Design review of an antibody Fv against phosphoribosyl-AMP cyclohydrolase

Target, phosphoribosyl-AMP cyclohydrolase: MDTATETPVAFQLKYDAAGLIPAICQDNATGDILMLGYMNSEAFARTLDSGTVWFFSRSRQELWNKGSTSGNYLYVVELVADCDRDALLVKVNPAGPTCHKGVRSCFHNPLHR

Starting Fv: VH: QVQLVQSGAEVKKPGSSVKVSCKASGGTLNVGAVSWVRQAPGQGLEWMGWIIPMADKTNYAQKFQGRVIITADESSNTAYMELNSLKSEDTAVYYCAKSRLLYDVITGLLGPGQLDIWGQGTMVTVSS VL: DIVLTQTPLSLPVSLGDQASISCRSSQSLLFSDGSNLLHWYLQKPGQSPKLLIYKASNRYSGVPDRFSGSGSGTDFTLKISRVEAEDLGVYFCSQTVLTSPITFGAGTKLELK

The site comprised the target's N-terminal stretch, including the strand from Val9 to Phe11, a helix running from Ser41 to Ser50, and a second strand from Val76 to Leu79. In the starting design, the heavy-chain CDR-H3 loop lay against the first strand and the helix, CDR-H2 reached both strands, and CDR-H1 met the helix end and the second strand. The light chain touched residues near the target's N-terminus.

Residues are numbered sequentially along each chain, without an antibody numbering scheme. Every structure and outcome here was computed, and none was measured.

1. Heavy-chain Gly108Phe was predicted to destabilize the complex severely. In CDR-H3, Gly108 had formed a backbone-to-backbone hydrogen bond with target Phe11, whereas the variant could not be placed reliably on the target. A rigid aromatic ring may have been hard to accommodate where the two backbones met.

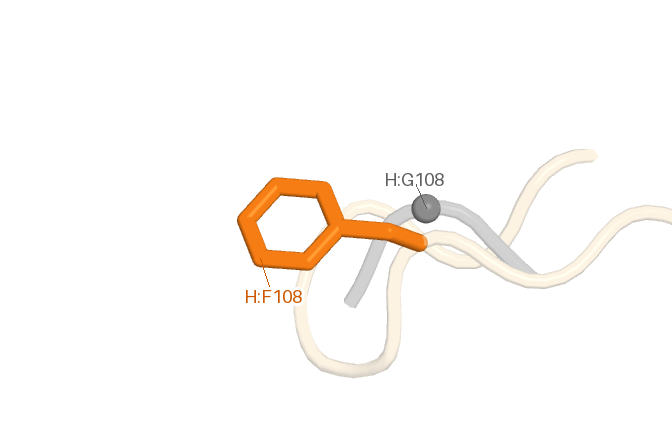
Heavy-chain Gly108Phe is shown with the old side chain in gray and the new in orange; target residues, blue in close-ups, are too distant to appear here. In every panel, a dashed line is a polar contact in that particular model; the discussion ignores those that don't recur across predictions.

2. Heavy-chain Asn59Arg + Leu109Lys was expected to be a much weaker binder. Asn59 in CDR-H2 had only grazed target Thr7 and Pro8, while Leu109 in CDR-H3 had rested on Pro8 and Ala10. No dependable binding mode emerged. Putting a charge against that nonpolar patch was a plausible cost, although the swaps were not separated.

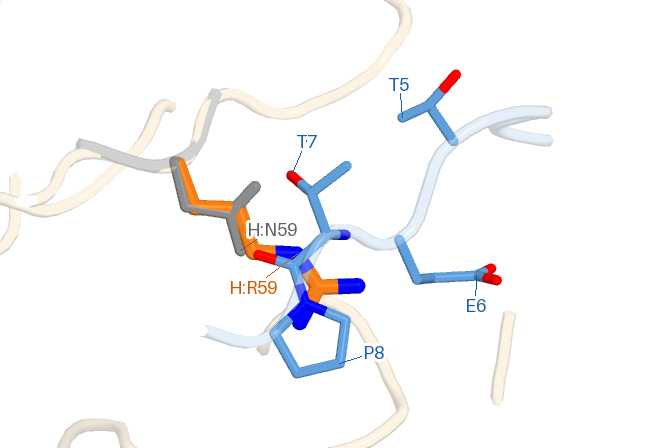
Heavy-chain Asn59Arg is shown beside target Thr5, Glu6, Thr7 and Pro8.

3. With heavy-chain Tyr103Arg + light-chain Thr99Ile, the modelled interface deteriorated sharply. Tyr103 in CDR-H3 had covered Phe44 and Ala45 on the target helix, and Thr99 in CDR-L3 had brushed target Glu6 and Pro8. The variant's placement was uncertain. Loss of the aromatic packing seemed the likelier cause, but the light-chain swap could have contributed.

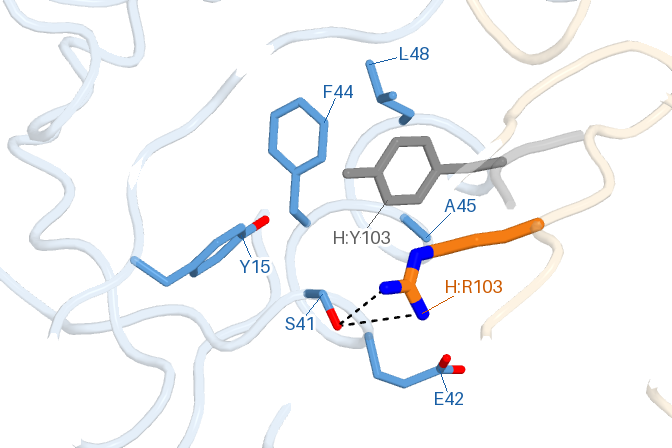
Heavy-chain Tyr103Arg is shown with target residues including Phe44, Ala45 and Leu48.

4. Heavy-chain Arg100Gly + Leu110Arg was predicted to impair binding greatly. In CDR-H3, Arg100 had made a salt bridge to target Asp49, while Leu110 had packed against target Val9 and Leu48 and shared a backbone hydrogen bond with Val9. The variant found no convincing orientation. Glycine may have loosened the loop, and arginine probably suited the hydrophobic surroundings of position 110 poorly.

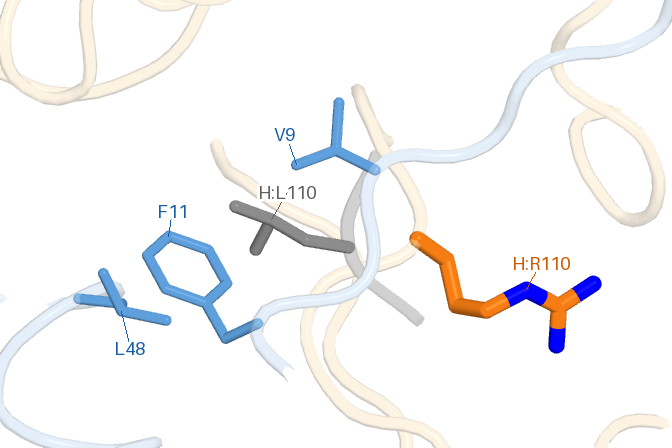
Heavy-chain Leu110Arg is shown near target Val9, Phe11 and Leu48.

5. The modelled interaction got far weaker with heavy-chain Asn30Ile + Val105Tyr. Asn30 in CDR-H1 had hydrogen-bonded to the backbone of target Val76 and Val77, and Val105 in CDR-H3 had sat against target Ser41. Isoleucine lacks a hydrogen-bonding side chain, and tyrosine needs much more room than valine. Either could have mattered, and no trustworthy structure was available to distinguish them.

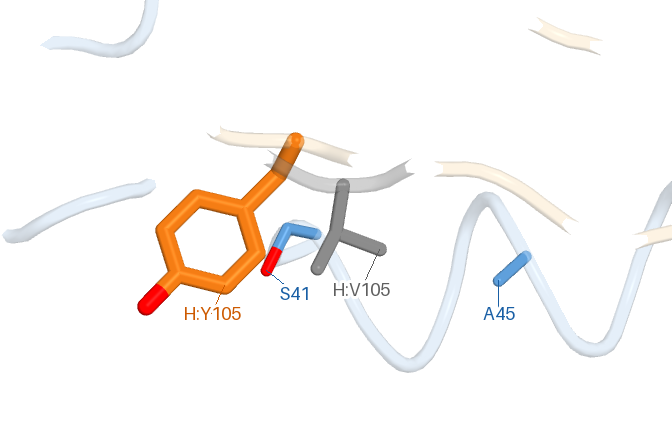
Heavy-chain Val105Tyr is shown with target Ser41 and Ala45.

6. Heavy-chain Tyr103Glu, made alone, was predicted to destabilize the complex greatly. The ring that had lain on target Phe44 and Ala45 gave way to a carboxylate, and the Fv no longer had a well-defined position. This suggested that the helix face favored an aromatic or nonpolar partner over a charged one.

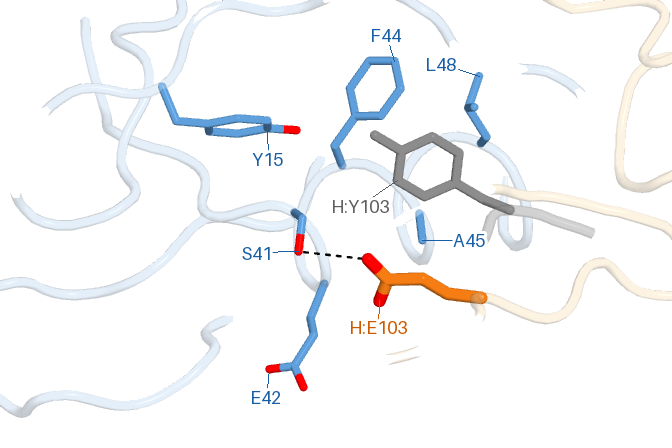
Heavy-chain Tyr103Glu is shown with target residues including Glu42, Phe44 and Ala45.

7. Heavy-chain Asn30Leu + Leu109Lys was expected to be a far weaker binder. The swaps removed the amide that had bonded to the backbone of target Val76 and Val77 and the leucine that had covered target Pro8 and Ala10. New contacts could not be assigned with confidence. Both variants containing Lys109 fared badly, which cast suspicion on it without isolating it.

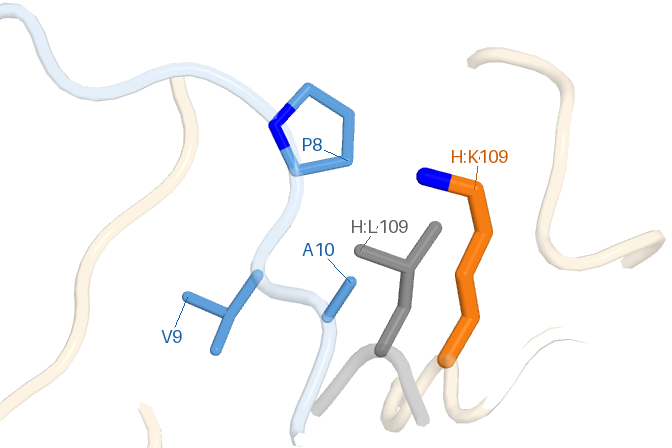
Heavy-chain Leu109Lys is shown beside target Pro8, Val9 and Ala10.

8. With heavy-chain Gly108Glu + Leu110Ile, the modelled interface improved. The Fv shifted, and position 108 exchanged its backbone bond to target Phe11 for a hydrogen bond and packing with Ser41. Ile110 left target Val9, kept Leu48 and reached Phe11, Phe44 and Ala45, while heavy-chain Lys57 gained a hydrogen bond to the backbone of target Ala10. Broader hydrophobic coverage may have helped, though neither swap could be credited alone. Both were carried into the parent sequence.

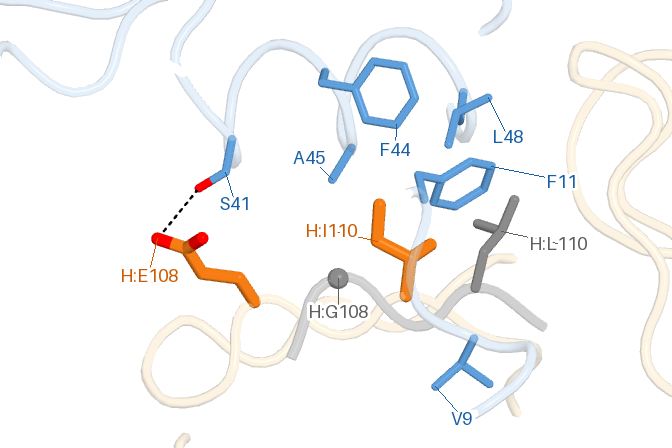
Heavy-chain Gly108Glu + Leu110Ile is shown with target Val9, Phe11, Ser41, Phe44, Ala45 and Leu48.

9. Heavy-chain Thr58Asp + Tyr103Asp was predicted to impair binding severely relative to the new parent sequence. Thr58 in CDR-H2 had made no consistent contact, but Tyr103 had hydrogen-bonded to target Ser41 and packed against Ser41, Glu42 and Ala45. No reliable arrangement was obtained. Replacing the ring with a short acid near target Glu42 was the more likely problem.

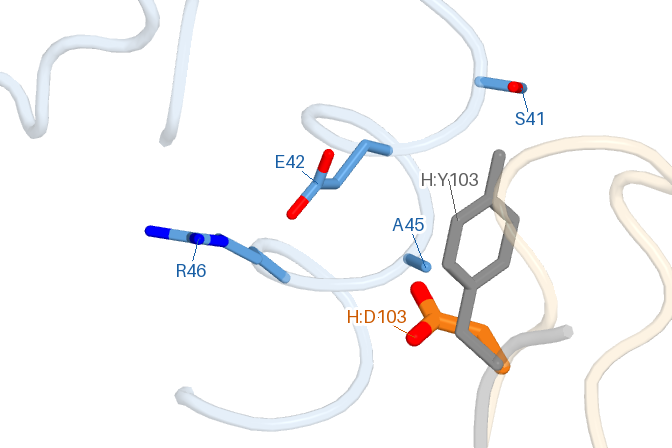
Heavy-chain Tyr103Asp is shown near target Ser41, Glu42, Ala45 and Arg46.

10. Heavy-chain Arg100Lys made the modelled interaction weaker. Arginine had formed a salt bridge with target Asp49, which lysine scarcely reached. Heavy-chain Leu109 gained packing on target Pro8, but heavy-chain Lys57 lost its bond to Ala10, and heavy-chain Asn59 and Glu108 lost packing on Pro8 and Ser41, respectively. Keeping the charge on a shorter side chain was apparently not enough to preserve this arrangement.

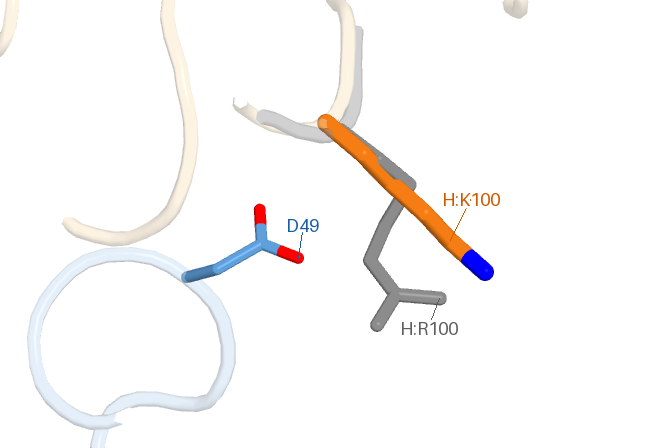
Heavy-chain Arg100Lys is shown with target Asp49.

11. Heavy-chain Lys57Leu + Arg100Asn was predicted to stabilize the complex. In CDR-H2, position 57 gave up its hydrogen bond to target Ala10 but packed on Val9 as well as Phe11. The salt bridge to target Asp49 disappeared, and Asn100 made no lasting contact. As the Fv moved, heavy-chain Thr58 and Asn59 gained hydrogen bonds to target Thr5 and Thr7, although heavy-chain Leu101 lost its hold on Asp49 and heavy-chain Asp56 approached the like-charged Glu78. A better fit along the N-terminal stretch may have outweighed these costs. Both swaps joined the parent sequence.

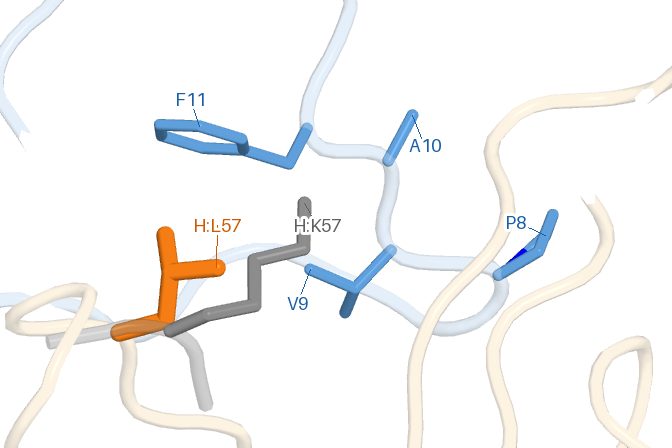
Heavy-chain Lys57Leu is shown alongside target Pro8, Val9, Ala10 and Phe11.

12. The heavy-chain Met54Phe variant was expected to be a stronger binder. Met54 in CDR-H2 had touched target Leu48, Val76 and Leu79, with a backbone hydrogen bond to Leu79. Phe54 lost that bond and the Val76 contact but spanned Phe11, Leu48 and Leu79. The Fv shifted again, bringing heavy-chain Thr28 and Val31 onto the second strand and heavy-chain Asp56 away from target Glu78, at the cost of hydrogen bonds to target Val76 and Thr5. The ring probably filled the hydrophobic space between strands and helix better, and the swap was kept.

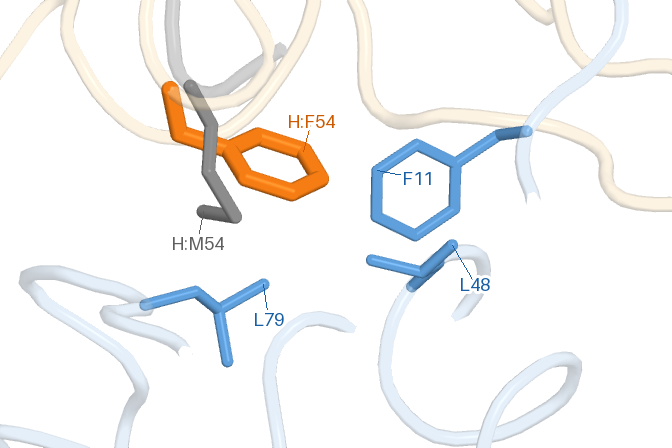
Heavy-chain Met54Phe is shown with target Phe11, Leu48 and Leu79.

13. Heavy-chain Tyr103Phe left predicted binding about the same. The ring still lay on target Phe11, Phe44 and Ala45, though the Leu48 contact and the hydrogen bond to the Phe11 backbone were gone. Elsewhere, heavy-chain Asn30 gained contacts with target Glu78 and Leu79, while some contacts with target Val77 and Glu6 dropped away. The ring therefore seemed to matter more than its hydroxyl. The parent sequence kept tyrosine.

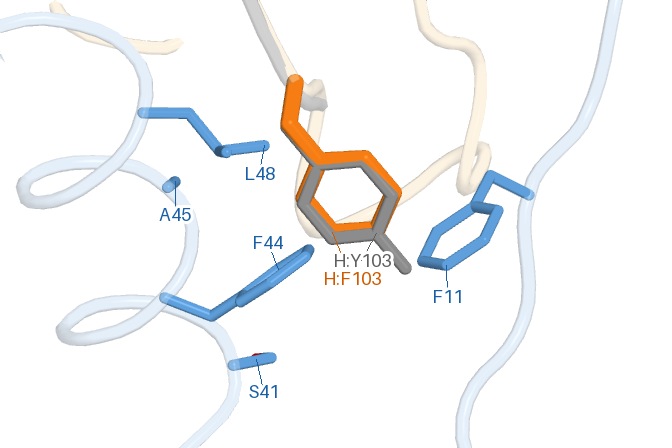
Heavy-chain Tyr103Phe is shown with target Phe11, Ser41, Phe44, Ala45 and Leu48.

14. With heavy-chain Asn59His, the modelled interaction was essentially unchanged in strength. Histidine retained asparagine's packing on target Val9 and added Glu6. Heavy-chain Asn30 picked up target Glu78 and Leu79, and heavy-chain Val105 lost target Glu42. These small exchanges appeared to cancel, and Asn59 stayed.

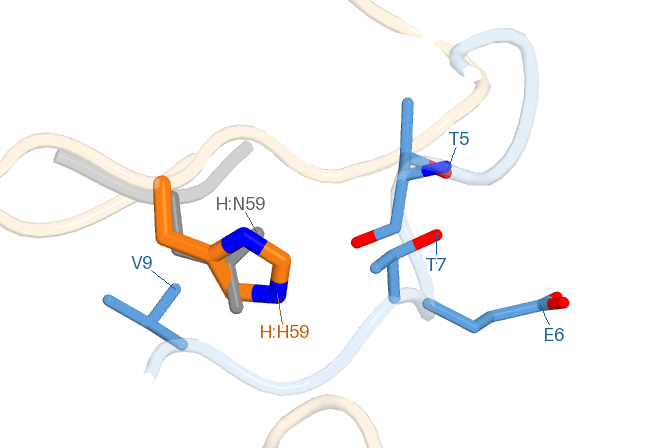
Heavy-chain Asn59His is shown beside target Thr5, Glu6, Thr7 and Val9.

The best design was variant 12, carrying heavy-chain Met54Phe + Lys57Leu + Arg100Asn + Gly108Glu + Leu110Ile. It was expected to be a much stronger binder than the starting Fv, and its interface was modelled with confidence.

Final Fv: VH: QVQLVQSGAEVKKPGSSVKVSCKASGGTLNVGAVSWVRQAPGQGLEWMGWIIPFADLTNYAQKFQGRVIITADESSNTAYMELNSLKSEDTAVYYCAKSNLLYDVITELIGPGQLDIWGQGTMVTVSS VL: DIVLTQTPLSLPVSLGDQASISCRSSQSLLFSDGSNLLHWYLQKPGQSPKLLIYKASNRYSGVPDRFSGSGSGTDFTLKISRVEAEDLGVYFCSQTVLTSPITFGAGTKLELK

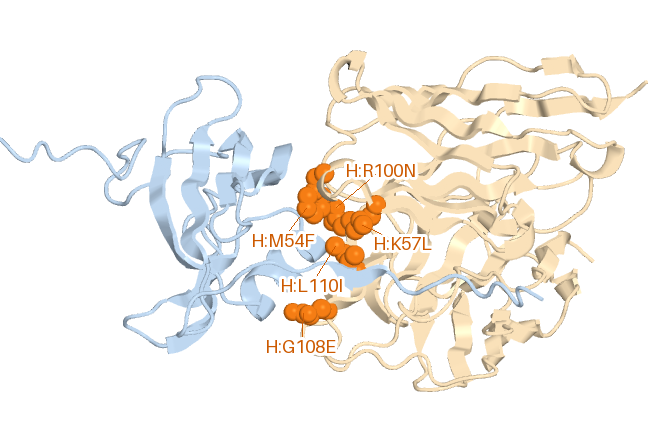
The whole final complex is shown with the target in pale blue, the Fv in pale orange and the side chains that differ from the start as orange spheres.

Overall, the predictions favored hydrophobic coverage of target Val9, Phe11, Phe44, Ala45, Leu48 and Leu79. On the heavy chain, that meant aromatic rings at 54 and 103, with tyrosine and phenylalanine comparable at 103, and aliphatic side chains at 57 and 110, plus Leu109 over target Pro8 and Ala10. Of the retained swaps, only Met54Phe was tested alone.

Polar contacts framed this core in the final model. Heavy-chain Glu108 and Ile110 paired with the backbone of target Phe11 and Val9, and Glu108 also bonded to target Gln12. Target Asp49 was held by hydrogen bonds from heavy-chain Asn100 and Leu101 to its backbone and by a salt bridge from light-chain Lys55, so heavy-chain position 100 did not appear to need a charge.

The predictions argued most directly against a charged residue at heavy-chain 103, phenylalanine at 108 and lysine in place of Arg100. They also disfavored positive charges at heavy-chain 109 and 110, aliphatic replacements for Asn30 and tyrosine at 105, although that evidence came only from paired swaps.